# Fitting a minibinder to a phage head-tail connector protein

This site mixes greasy side chains with charged ones, so a binder has to cover tryptophans and leucines without stranding the acids and arginines beside them. The target is a gp6-like phage head-tail connector protein from Hyphomicrobiales, and the binder has 63 residues, with an N-terminal loop and two helices.

Target sequence: MYRPVLVTPPAAKPLTLEEVKAHLDVSYTDKDTEITLLLDAAIAYLDGWTGILGRCLMPQTWRQDFDDFSRCLRLPLFQAASITSVKYDDSSAVEQTVSSSFYDLLTDDRGGFVRFKDTYSFAAVNSQRPAVRVAYVAGYADAASVPAAIKAAMLLLIRHWFDNPGAVQVGQPAQAMPFAVDALLAPYRRISF

Starting binder: GYFPDWSDATIEAYLADEYRKTKAALLARIRAAGGLSPSLERRAERILRWIAEQRRKELRRRR

In silico complex, binder last:
């Protein structure tokens, strides 16, 4: 599988600075830069292809490259919400776009995939690989739609870092992180595709 | 898995690139939000190294 490529980053965060401050019981503003760092680090830990969940927290556009057409093209990031485009390089190395009338976004227990209708005859593609690419939006619809357990895990992790500014070090044992974080995240970690 | 043929060297090269990108993005946002200090930068680096270790475990699991 080709490495997923981020096309459009998320426009919003799953938690606001004020929500995080309320959790920390902080009313003053002199820690706002630090708390912003911790929130952004928690997002980096969880969000997208590089995050540990295999999920996008907030809507963002990714590209997945493929060698060639197949009847089903599986998308690696959960929850695929819409297909932005399906493109390919034709036999003359010219980029072409497949009409959206020829495919659907479907979801099964492994995630989202592009299903081409039987009426679509696959075009000849360039000999260079990858020759086919799907751009798609993944993520929960908005911050309110992000599972409460994921937000709770983020808040616990931010609280841990906020209360322990020197505790996060290379090679630190797993038990140094609150066990509740792993427990809250476990249902949302992708096991396989 | 997603990448059944990834070597440990391929995983490490990927992690190094992702660390660099994540750090650059994080520090740029912090600088825009109200000032980066040497102390805050060192703290960001400690957190990012912890994240990189969790990402290593996850990539090996996905492999």
């Amino acid at each position: 599988m080709y490495r997923p490529v981020l096309v459009t980053p998320p426009a919003a965060k799953p938690l606001t600075l004020e929500e995080v401050k309320a959790h920390l019981d902080v009313s003053y503003t002199d820690k706002d830069t630090e708390i912003t760092l911790l929130l952004d680090a928690a997002i980096a830990y969880l969000d997208g292809w590089t995050g540990i969940l295999g999920r996008c927290l907030m809507p963002q556009t990714w590209r997945q490259d493929f060698d060639d057409f197949s009847r089903c093209l599986r998308l690696p990031l959960f929850q695929a919400a819409s297909i932005t485009s399906v493109k390919y390089d034709d036999s003359s190395a010219v980029e072409q776009t497949v009409s959206s009338s020829f495919y659907d976004l479907l979801t099964d227990d492994r995630g989202g995939f592009v299903r081409f209708k039987d009426t679509y005859s696959f075009a000849a593609v360039n000999s260079q690989r990858p020759a086919v690419r799907v751009a798609y939006v993944a993520g929960y619809a908005d911050a309110a739609s992000v599972p409460a357990a994921i937000k709770a895990a983020m808040l616990l992790l931010i609280r841990h870092w906020f209360d322990n500014p020197g505790a996060v070090q290379v090679g630190q044992p797993a038990q140094a992180m609150p066990f509740a974080v792993d427990a809250l995240l476990a249902p949302y970690r992708r096991i396989s595709f | 898995g997603y990448f059944p043929d990834w070597s440990d060297a391929t995983i490490e090269a990927y992690l190094a690139d992702e660390y660099r990108k994540t750090k650059a993005a994080l520090l740029a946002r912090i600088r825009a939000a109200g000032g980066l200090s040497p102390s805050l930068e060192r703290r960001a680096e400690r957190i990012l190294r912890w994240i990189a270790e969790q990402r290593r475990k996850e990539l090996r699991r996905r492999r």

All structures and changes in binding described here are predictions, not measurements. Each design adds a binder mutation to the reference, the best sequence so far.

## The first helix

E18Y replaces a glutamate that forms a salt bridge with target R3 and rests against target T50. With this mutation, the binder is predicted to hold the target far less firmly. Tyrosine keeps the T50 contact but loses the bridge, and binder Y2 and F3 both leave target M1. Lost charge and added bulk may both contribute.

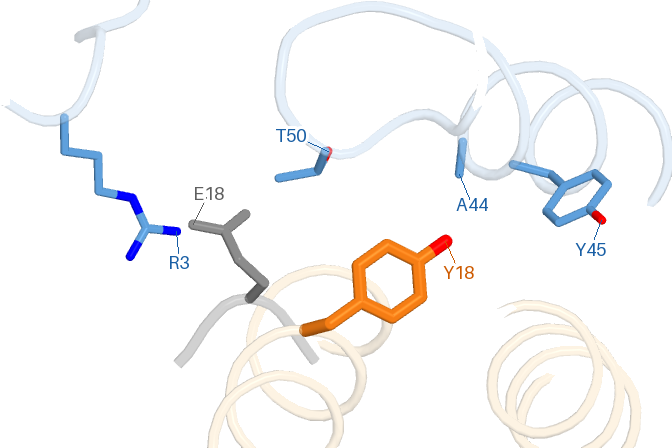
E18Y beside target R3, A44, Y45 and T50, with the old side chain gray, the new one orange and target residues blue. The close-ups each come from a single predicted structure, whose polar contacts are dashed; a bond that most other predictions lack is treated as absent in the text.

L26V shortens a leucine that lies against target L37 and D40. The variant performs worse than the reference in the prediction. Valine only grazes those residues, so it probably lacks the reach to fill this space.

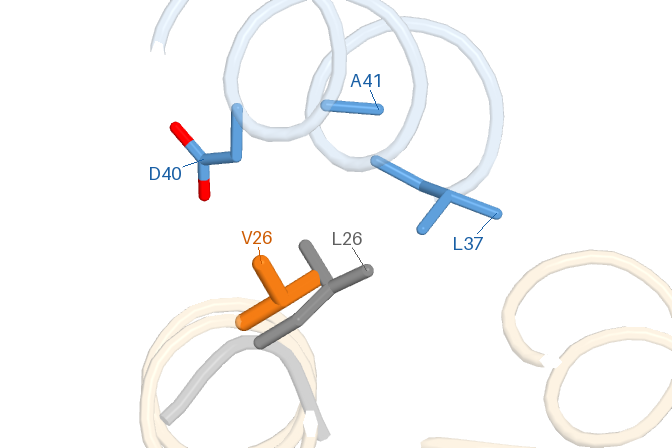
L26V with target L37, D40 and A41.

Y14F removes the hydroxyl from a tyrosine that leans on target R3 and hydrogen-bonds to target W49. The model says the interface stays intact. The ring still meets R3, suggesting that the lost hydrogen bond adds little. The starting binder remains the reference.

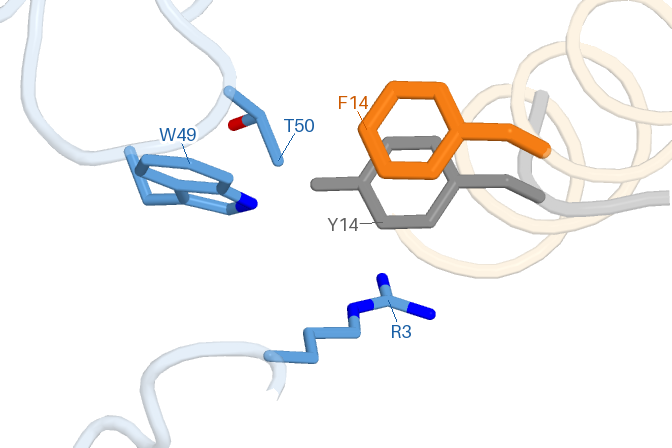
Y14F with target R3, W49 and T50.

## The two ends of the site

Y2K changes a loop tyrosine that nestles among target M1, W49, P76 and F193 and hydrogen-bonds to target R190. The predicted binding call is a loss. Lysine merely brushes F193, and binder F3 loses target M1. A flexible, charged chain is probably a poor substitute for a ring in this largely nonpolar niche.

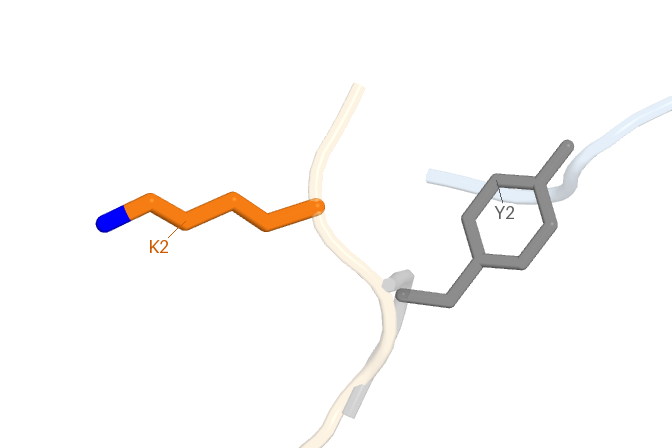
Y2K, with the old binder laid onto the new pose and no target residue near enough to draw.

At the other end, L40K replaces a second-helix leucine touching target T33, E34 and L37. The binder is expected to grip the target less firmly. Lysine gains a salt bridge with E34 but gives up T33 and L37, while binder E18 loses its distant bridge to target R3. The new ion pair apparently cannot repay the lost packing.

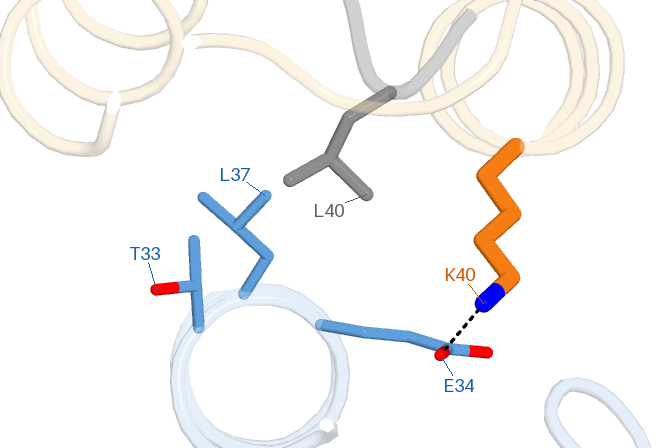
L40K with target T33, E34 and L37.

## The loop over target W49

F3V shrinks a phenylalanine that contacts target M1 and W49. Its computed performance is on par with the reference, so it is not kept. Valine retains only W49, while binder W6 now meets target R3. An aromatic ring seems unnecessary here.

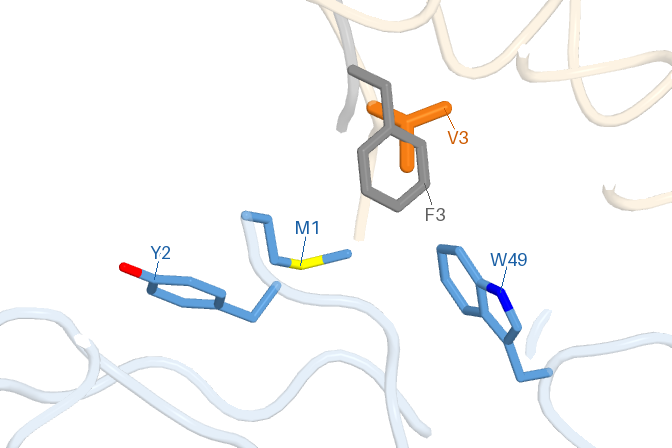
F3V with target M1, Y2 and W49.

F3I puts isoleucine in place of that same phenylalanine against target M1 and W49. The model says this strengthens the interface, and the design becomes the reference. Like valine, isoleucine keeps W49, and binder W6 meets target R3. Binder Y14 also settles against W49, although binder Y2 leaves it. The extra carbon relative to valine may improve the local fit, but the contacts do not settle this.

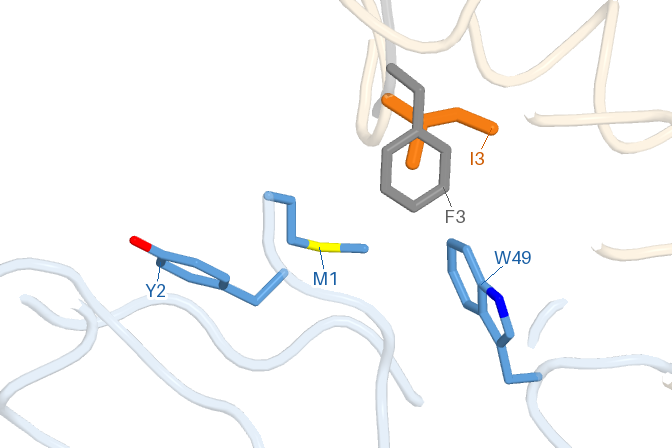
F3I with target M1, Y2 and W49.

## The helices around target E34 and L37

R43L replaces an arginine that lies against target E34 and P165, forms a salt bridge with E34 and hydrogen-bonds to the backbone of target W161. The predicted call is no change, and the mutation is set aside. Leucine keeps the packing and loses both polar bonds. Those bonds may do little more than repay the cost of taking arginine out of water.

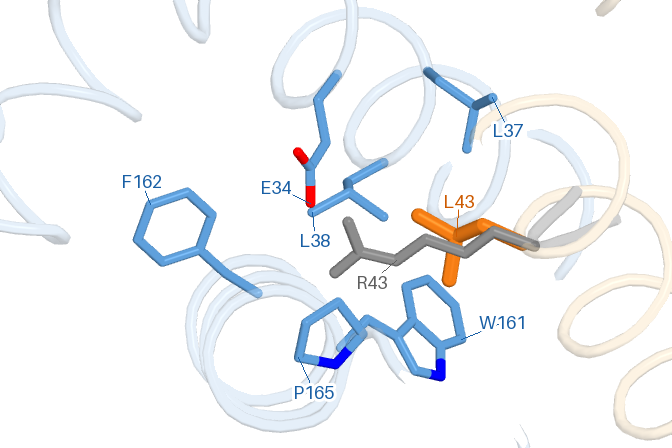
R43L with target E34, L37, L38, W161, F162 and P165.

I30A trims a first-helix isoleucine that touches target T33, T36 and L37 in the reference. The binder is predicted to hold the target more firmly, making F3I+I30A the reference. Alanine only skims T33 and L37, and binder Y2 regains target W49. The contacts do not readily explain the gain, though relief of crowding or alanine's preference for helices could contribute.

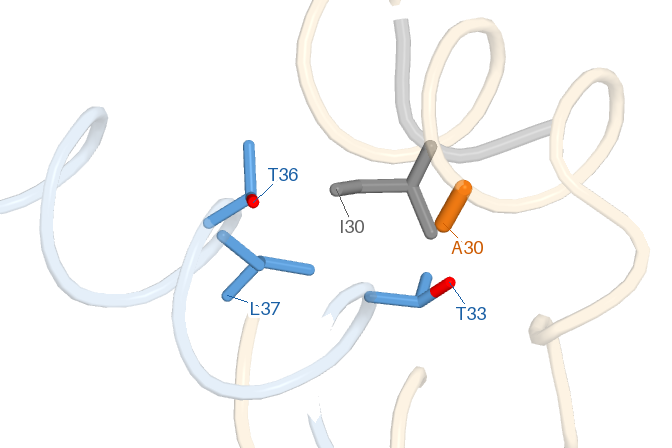
I30A with target T33, T36 and L37.

## The rim

G1S adds a side chain to the terminal glycine, which scarcely reaches target F193. The variant is computed to perform on par with the reference and is not kept. Serine rests against F193, but a small contact at a chain end is probably worth little.

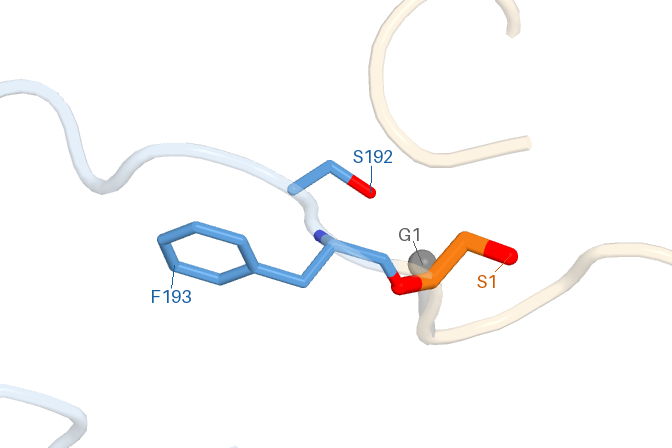
G1S with target S192 and F193.

S39R changes a second-helix serine that has no lasting contact with the target. The model leaves the interface intact, and the reference stands. Arginine finds no steady partner either, presumably staying in solvent.

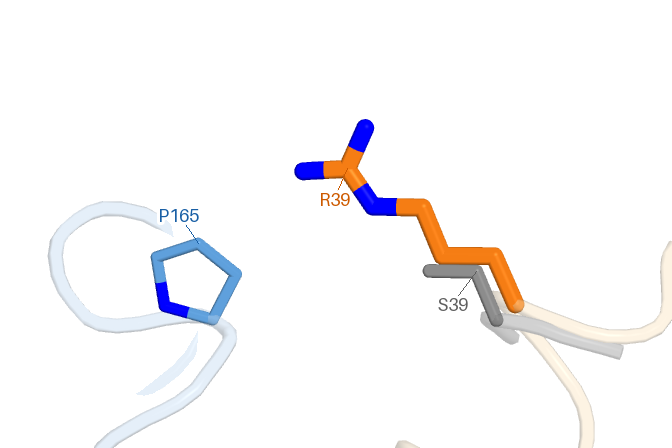
S39R with target P165.

R49A removes a binder arginine that just grazes target V170. The predicted binding call is no change, so the arginine stays. Alanine makes no persistent contact, suggesting that the original touch is incidental.

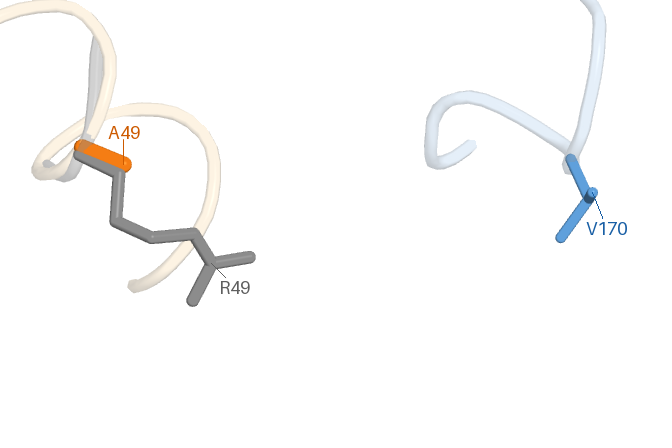
R49A with target V170.

## Beside target T50 and P76

E18K reverses the charge of a glutamate that, in the current reference, rests on target T50 without a steady bridge to target R3. The binder is predicted to hold the target less firmly. Lysine keeps T50 and adds a hydrogen bond to it, but binder Y2 loses its bond to target R190 and binder W50 leaves target V168. Tyrosine and lysine both remove a negative charge near R3, which may matter even without a fixed salt bridge.

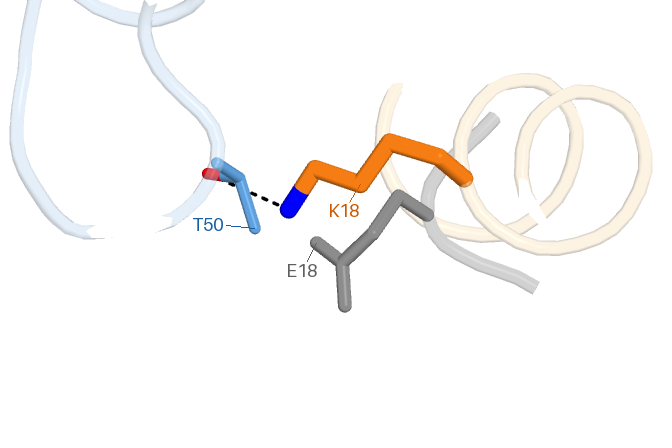
E18K with target T50.

Y2F takes the hydroxyl from the tyrosine that contacts target M1, W49, P76 and F193 and hydrogen-bonds to target R190. The variant is modelled as on par with the reference and is not adopted. Phenylalanine loses F193 and the hydrogen bond but lies against M1, W49, P76 and R190. Set beside Y2K, this suggests that the ring matters more than its hydroxyl.

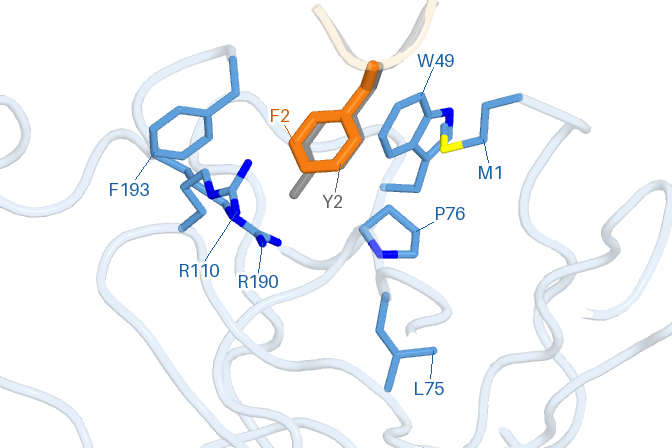
Y2F with target M1, W49, L75, P76, R110, R190 and F193.

## Beside target P165

R43S cuts back the arginine that packs against target E34 and P165 and makes polar bonds to E34 and the target W161 backbone. The model says the interface holds, and the reference is unchanged. Serine hardly reaches P165 and keeps none of the other contacts. Since leucine is also tolerated, neither charge nor bulk appears essential here.

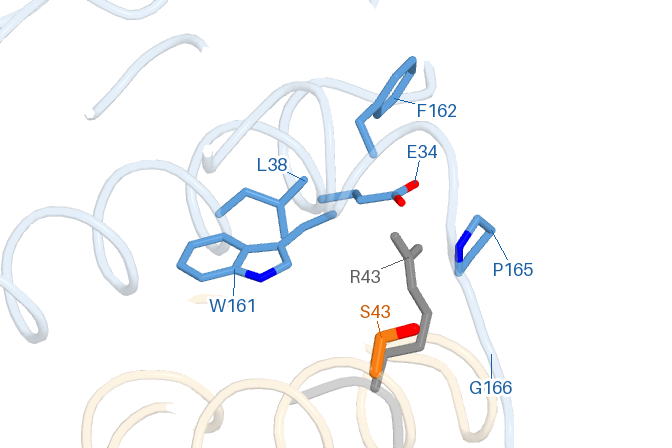
R43S with target E34, L38, W161, F162, P165 and G166.

## What the target wants

The best design overall is F3I+I30A, with a confidently modelled interface and better predicted binding than the starting binder.

Final sequence: GYIPDWSDATIEAYLADEYRKTKAALLARARAAGGLSPSLERRAERILRWIAEQRRKELRRRR

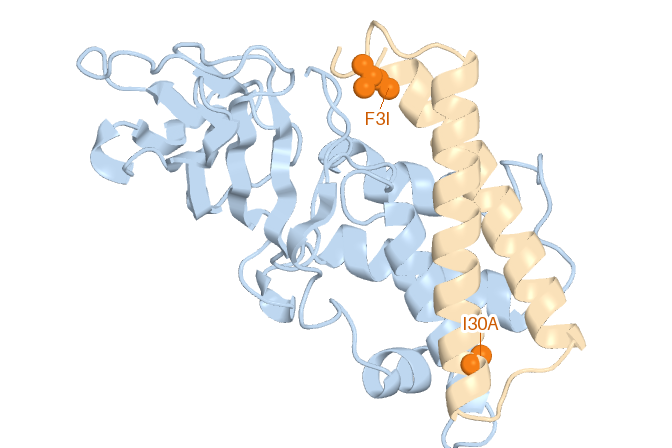
The final complex, with the target pale blue, the binder pale orange and the side chains changed by F3I+I30A as orange spheres.

The predictions favor an aromatic ring at binder position 2, in the niche by target M1, W49 and P76, and isoleucine at position 3 against W49. They favor glutamate at binder position 18, near target R3 and T50. Around target L37, they prefer leucine at binder positions 26 and 40 but a small alanine at 30. Binder position 14 accepts tyrosine or phenylalanine, and positions 1, 39, 43 and 49 tolerate the substitutions tried.

The second helix supplies much of the remaining modelled interface. Binder I47, W50 and I51 cover the patch around target Y45 and W161, binder E58 pairs with target R189, and binder R55 and R62 bond to the target backbone. These positions are not varied, so their individual importance is untested.

The predictions argue against lysine at binder positions 2, 18 or 40, tyrosine at 18 and valine at 26. A new salt bridge or hydrogen bond is not enough here to ensure better predicted binding.